The binder covers a patch of helices and loops on gluconokinase from Alphaproteobacteria, a surface that mixes charged and nonpolar side chains. The binder is a 65-residue minibinder with two helices. All structures and binding outcomes here are computed, and none comes from an experiment.

Target sequence: MSMERSVSRFEQSHVVIMGVSGCGKSTVGAALAALSRLEYVDGDDLHPVANVDKMRAGIPLTDADRQPWLEDCGAALGRAHTGLILGCSALKLSYREIIRRTAFPAKPVFVYLHGSREVLSARMGQREGHYMPTSLLDSQLATLEPPTGPEGAITVDIDQPADRIAELIFNGLGWRAESIARQGK

Starting binder, the first lead: QDFFGADNPEDRRWIRRRIDEIYREAERLARRRARGRASRRERRRLFNAALRRLILKFGRQVGFI

Here is the predicted structure of the unmutated complex.
Amino acid sequence: MSMERSVSRFEQSHVVIMGVSGCGKSTVGAALAALSRLEYVDGDDLHPVANVDKMRAGIPLTDADRQPWLEDCGAALGRAHTGLILGCSALKLSYREIIRRTAFPAKPVFVYLHGSREVLSARMGQREGHYMPTSLLDSQLATLEPPTGPEGAITVDIDQPADRIAELIFNGLGWRAESIARQGK
Amino acid sequence: QDFFGADNPEDRRWIRRRIDEIYREAERLARRRARGRASRRERRRLFNAALRRLILKFGRQVGFI
Repeated sequence: MSMERSVSRFEQSHVVIMGVSGCGKSTVGAALAALSRLEYVDGDDLHPVANVDKMRAGIPLTDADRQPWLEDCGAALGRAHTGLILGCSALKLSYREIIRRTAFPAKPVFVYLHGSREVLSARMGQREGHYMPTSLLDSQLATLEPPTGPEGAITVDIDQPADRIAELIFNGLGWRAESIARQGK
Repeated sequence: QDFFGADNPEDRRWIRRRIDEIYREAERLARRRARGRASRRERRRLFNAALRRLILKFGRQVGFI
């Protein structure tokens, strides 16, 4: 046993947690950040003012509007040399490709938080008494292009506690708890 | 081009109502955080910060993002 082993924290240290509204991206992201001691960033905070202005006017974003935002998400990953956990819906393959391209040479692993319509609807319908029409959830689900095997994404079902989901992601990434048990006196 | 979830009039009306409520809530939050001596600039800054946070939360909820 060698306690002096140099620990490369994580070989896959850049992670994007993706999924539709109600899947738990921020909760799972925070739990994973706690386990890994990596920073969590909410990609939605990276929207330029112009995108927020459109949302304030009740105008949905176009893919042209998303382009600079997705590039900023990728740039945040690329600047985080020691790793980063980013929350981003990233519903289409083309969005994920923009993030990958702009994160280079960082190579983010996408973690898809999968939920049935029933589970997602239940999570969203009970928050704060502002019931969202189910048609808005259905539109997100219709837009979603779930990552497939060739993409190398990790898929985790959301119908379980967020701490459990974070543990599954941690293990699925091949991460190991730091074993720097220093007894220095 | 991509119009998430607002392809019928009822959804569009709901979105508009929610945004109006968010503006009012942002005003309430800014007033509570601003003390009576806060400058006009500080009050506007507090309002814009609250509004940005609430609008982004709403955008995530409805899939604008």

## Phe3Val, Asp11Ser and Arg52Ser

The binder's loop residue Phe3 rests on target Pro60. Asp11, in the first helix, touches target Pro133 and Leu136 and hydrogen-bonds to Ser135, while Arg52, in the second, bonds to the backbone of target Asp45 and His47. Against the current lead, the triple mutant loses on predicted binding. It has no reliable pose, and no single mutation can be blamed.

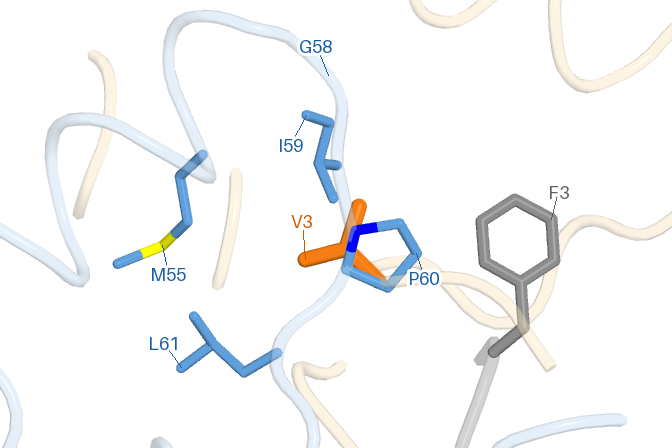
Phe3Val, overlaid on the earlier pose near target Met55 and Pro60, with the old side chain gray, the new one orange and target residues blue. Dashes in these pictures mark polar contacts in a single prediction; the text goes by what most predictions agree on, which may be fewer bonds.

## Arg60Val, Phe64Thr and Ile65Met

Binder Arg60 forms salt bridges with target Asp42 and Asp44. In the terminal loop, Phe64 lies against target Met55, Gly58 and Pro60, and Ile65 against Asp44, His47, Met55 and Trp69. These mutations are predicted to weaken binding greatly. The pose becomes uncertain, plausibly because charge pairing and aromatic packing are lost together.

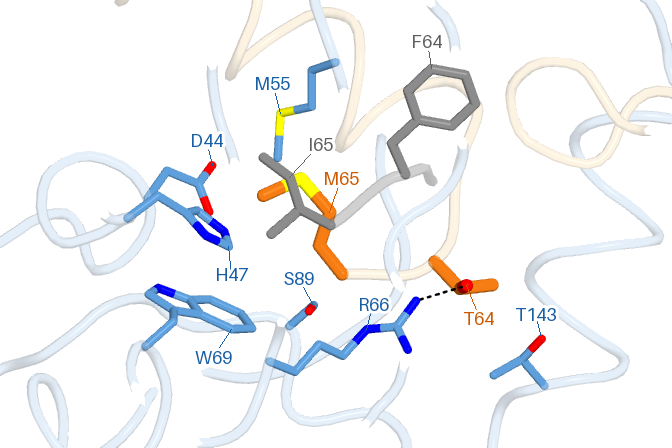
Ile65Met and Phe64Thr near target Asp44, His47, Met55 and Trp69.

## Arg18Leu

Arg18, in the binder's first helix, leans on target His130. The leucine design is expected to bind far more loosely than the current lead, and no dependable pose emerges. The His130 contact hardly explains so large a loss, though the site may need a long, polar side chain.

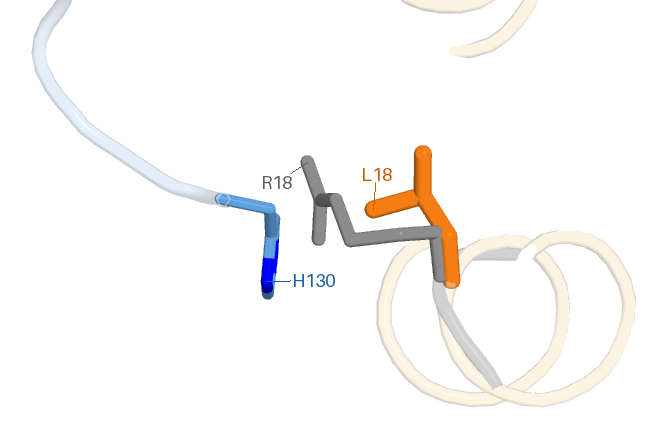
Arg18Leu beside target His130.

## Gly5Ala, Asp7Gln and Gln61Asn

The backbone of binder Gly5 bonds to target Ser139, and that of Gln61 to Ser21 and Gln140. Asp7 has no lasting contact. The combination is predicted to improve binding and becomes the current lead.

Asn61 keeps the backbone bonds, packs against target Met124 and hydrogen-bonds to Glu128, which also gains a salt bridge from binder Arg18. Ala5 only grazes Pro60, and Gln7 stays free. The shorter amide may fit better near Glu128, but its contribution is not isolated.

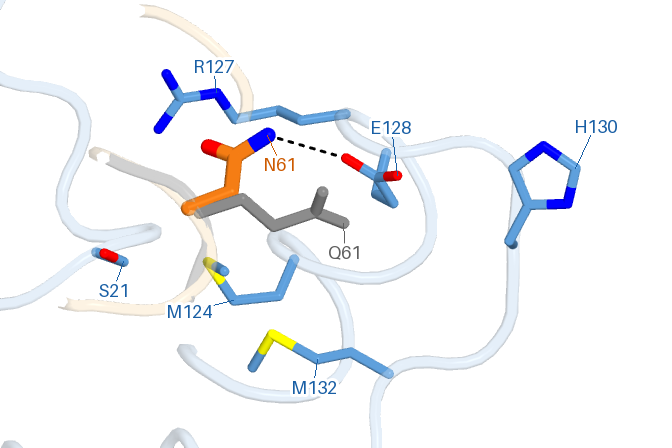
Gln61Asn among target Ser21, Met124, Arg127 and Glu128.

## Asp11Thr

Binder Asp11 bonds to target Ser135 and touches Leu136. Compared with the current lead, the threonine design is predicted to bind less well. It retains Leu136 but loses the hydrogen bond, and binder Ile15 and Leu51 lose contact with target Leu136 and Arg56, respectively. Threonine branches close to the backbone, which may sit poorly in this helix.

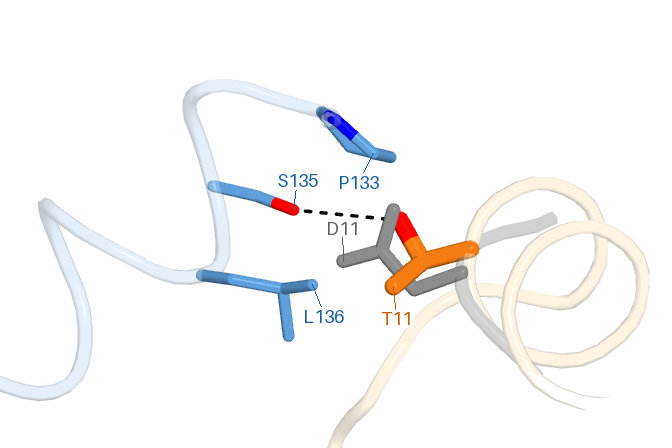
Asp11Thr beside target Pro133, Ser135 and Leu136.

## Phe64Trp

Binder Phe64 covers target Met55, Gly58, Ile59 and Pro60, with a backbone bond to Arg66. Tryptophan is predicted to strengthen binding, and this design becomes the current lead.

Trp64 has the same partners, so its larger ring may simply cover them more fully. Elsewhere, binder Tyr23 settles against target Arg56, and Arg52 and Ile55 against Val52, while Ile15 leaves Leu136 and Ile65 leaves Trp69.

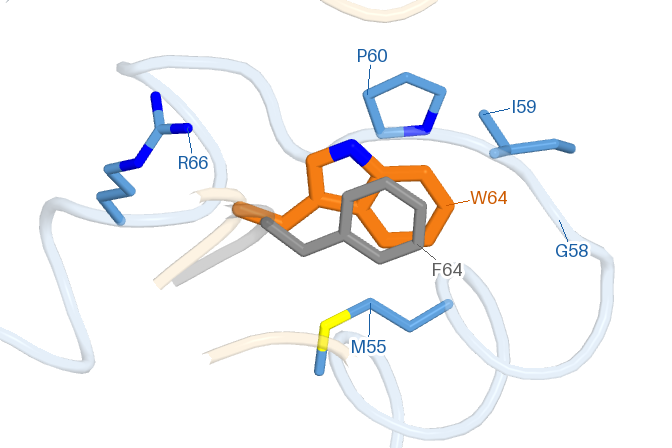
Phe64Trp against target Met55, Gly58, Ile59, Pro60 and Arg66.

## Asp2Val, Arg60Ile and Gly63Asn

In the binder's loops, Asp2 brushes target Pro60, and Gly63 brushes Arg66 and Gln140. Arg60 pairs with target Asp42 and Asp44. This design is modelled as much looser than the current lead, and its placement is unresolved. Both designs that make position 60 hydrophobic fare badly, suggesting that the aspartates need a positive partner, although each carries other mutations.

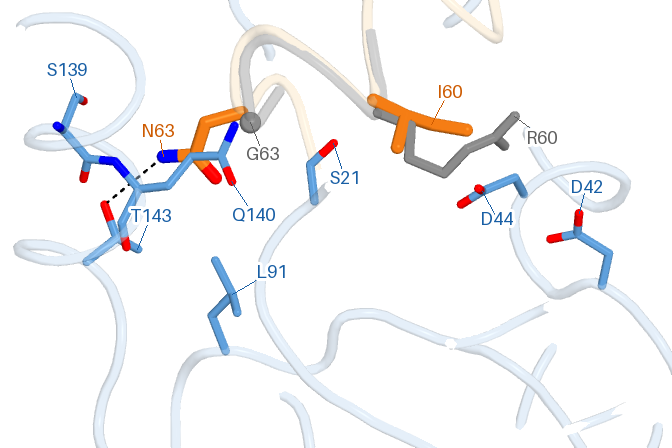
Arg60Ile and Gly63Asn near target Ser21, Asp42, Asp44 and Gln140.

## Phe4Trp and Tyr23Trp

Binder Phe4 sits on target Pro60, while Tyr23, in the first helix, packs against and hydrogen-bonds to Arg56. The pair makes no clear difference to predicted binding, so the lead stands. Trp4 still meets Pro60, and Trp23 lies along Arg56 and bonds to its backbone. The larger rings apparently do the same work as the smaller ones.

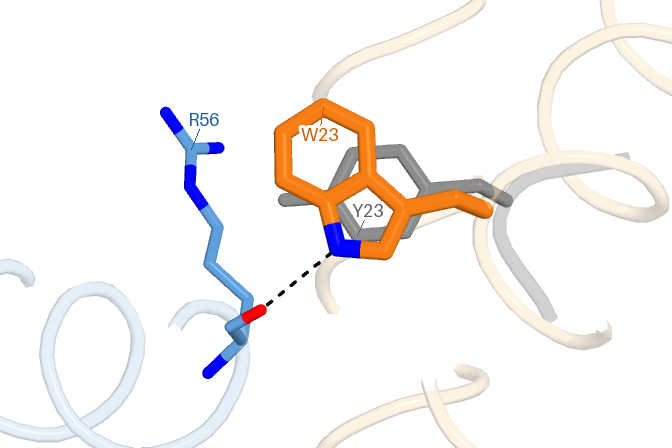
Tyr23Trp beside target Arg56.

## Phe4Asp

Here an acid replaces the binder ring that rests on target Pro60. Against the current lead, it ties on computed binding and is not kept. Asp4 still touches Pro60 and adds a salt bridge with target Arg66, but binder Asp2 comes near target Asp63. Repulsion between those acids may offset the gain.

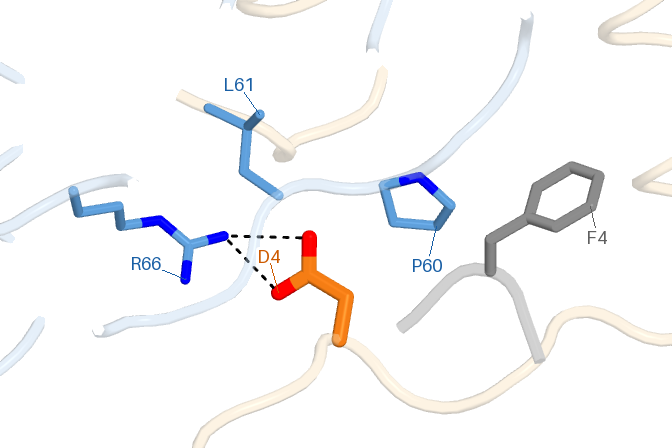
Phe4Asp near target Pro60, Leu61 and Arg66, with the old binder overlaid on the new pose.

## Asp11Tyr

In the current lead, binder Asp11 touches target Pro133 and bonds to Ser135. Tyrosine leaves predicted binding about unchanged and is not carried forward.

Tyr11 merely skims Leu136. Binder Trp14 loses its contacts with target Tyr131 and Met132, while Ile15 gains one with Gly58. The Ser135 bond thus seems dispensable, and its loss alone is unlikely to explain the threonine result.

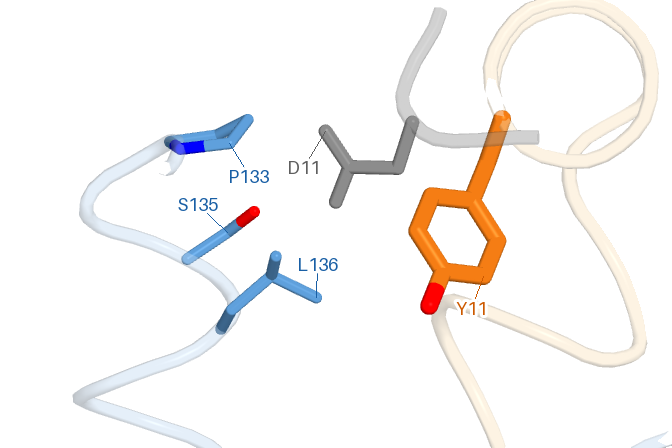
Asp11Tyr beside target Pro133, Ser135 and Leu136.

## Phe3Arg, Phe4Met and Arg52Glu

Binder Phe3 now contacts target Ser139, and Phe4 contacts Pro60. Arg52 touches Val52 and bonds to the backbone of target Asp45 and His47. In predicted binding, the triple mutant is probably indistinguishable from the current lead, which stays.

Arg3 makes only glancing contacts, Met4 moves to target Leu91 and Thr143, and binder Asp2 pairs with Arg66 while approaching Asp63. Glu52 keeps only Val52, so the arginine's bonds are either nonessential or compensated by the rearranged loop.

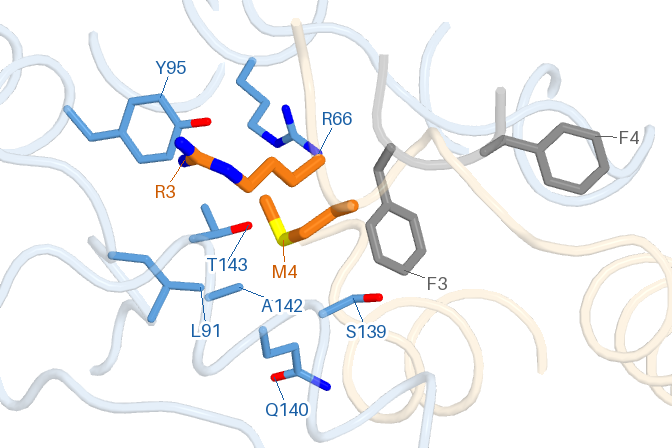
Phe4Met and Phe3Arg near target Arg66, Leu91, Ser139 and Thr143, with the old binder overlaid on the new pose.

## Tyr23Glu and Lys57Glu

Binder Tyr23 lies against and bonds to target Arg56, whereas Lys57, in the second helix, has no stable partner. The pair improves predicted binding and becomes the current lead.

Glu23 forms a salt bridge with Arg56, and binder Ile19 packs against the same arginine, while Arg18 loses a hydrogen bond to target His130. Charge pairing may suit Arg56 better than either aromatic ring does. Glu57 makes no steady contact, but could contribute through overall charge.

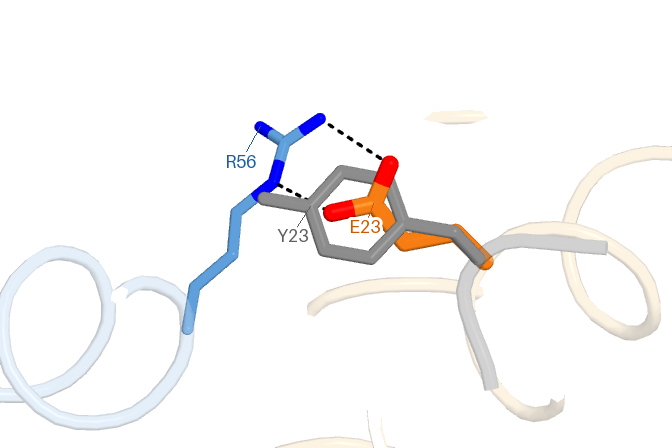
Tyr23Glu beside target Arg56.

## Phe3Glu and Ala6Ser

Both binder loop residues touch target Pro60 in the current lead. Against it, this design is predicted to tie on binding and is set aside. Glu3 keeps the contact, Ser6 drifts free, and binder Phe4 finds target Thr143. The loop appears able to trade one contact for another.

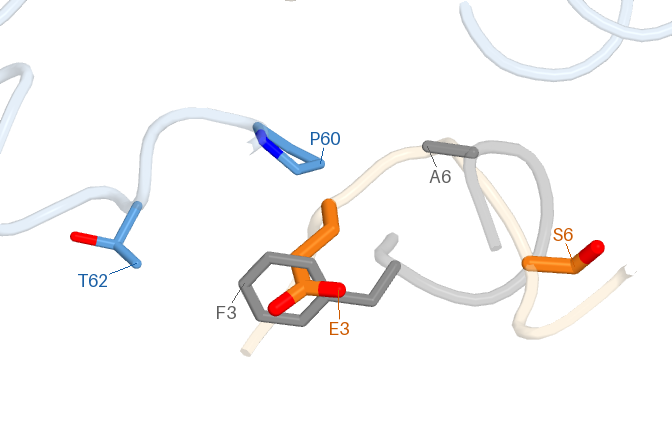
Phe3Glu and Ala6Ser near target Pro60 and Thr62.

## Asp11Asn

Binder Asp11 contacts target Pro133 and Leu136 and bonds to Ser135. Asparagine is expected to leave binding much the same, and the lead is retained. The similarly shaped amide preserves all these contacts, suggesting that the negative charge is unnecessary.

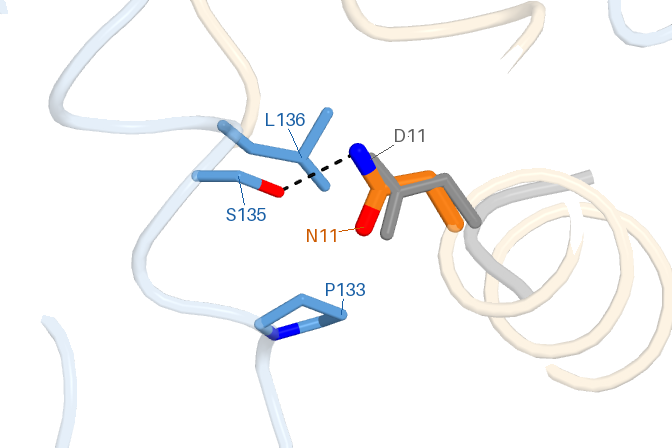
Asp11Asn beside target Pro133, Ser135 and Leu136.

## Glu27Arg and Phe47Tyr

Glu27, in the binder's first helix, has no persistent target contact, and Phe47, in the second, just reaches target Arg56. The design is predicted to bind about as well as the current lead and is not adopted. Arg27 and Tyr47 remain equally peripheral, which likely explains the tie.

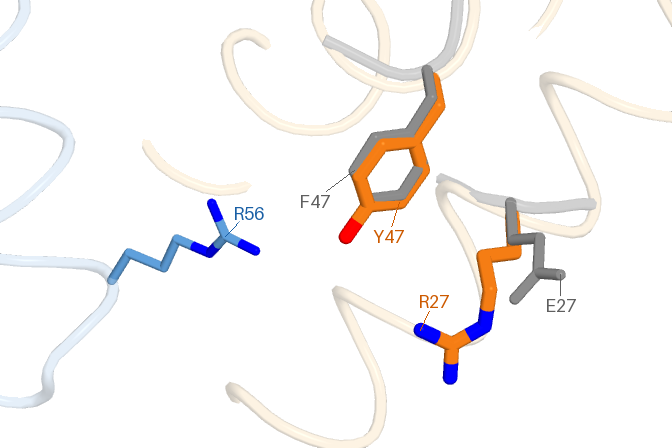
Phe47Tyr and Glu27Arg near target Arg56.

## What the target favors

The best design carries Gly5Ala, Asp7Gln, Tyr23Glu, Lys57Glu, Gln61Asn and Phe64Trp. It is predicted to bind far better than the starting binder, with a confidently modelled interface.

Final sequence: QDFFAAQNPEDRRWIRRRIDEIEREAERLARRRARGRASRRERRRLFNAALRRLILEFGRNVGWI

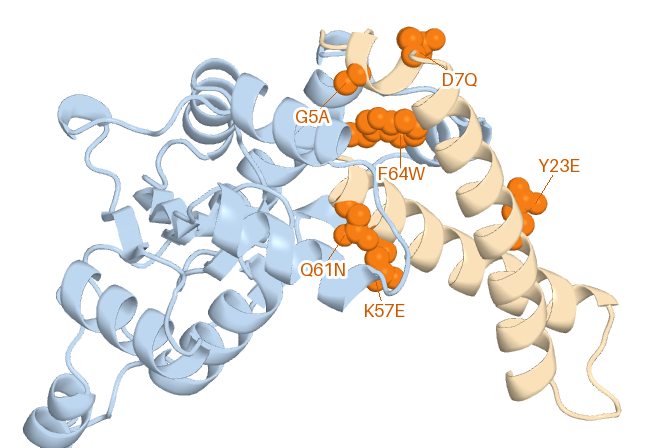
The final complex, with the target pale blue, the binder pale orange and the mutated side chains as orange spheres.

The predictions favor a large aromatic at binder position 64, over target Met55 and the Gly58 to Pro60 loop. Around it, binder Ile55, Leu56 and Ile65 supply nonpolar packing on the patch containing target His47, Val52 and Met55, while Trp14 and Val62 cover Leu136.

They also favor complementary polar groups: Arg18 facing target Glu128, Arg60 facing Asp42 and Asp44, Glu23 facing Arg56, and a short amide at 61 near Glu128. Of these, only Arg18 is tested alone.

Binder positions 3, 4, 27 and 47 appear tolerant, and position 11 accepts aspartate, asparagine or tyrosine. The predictions argue against leucine at 18, threonine at 11 and, less directly, a hydrophobic residue at 60.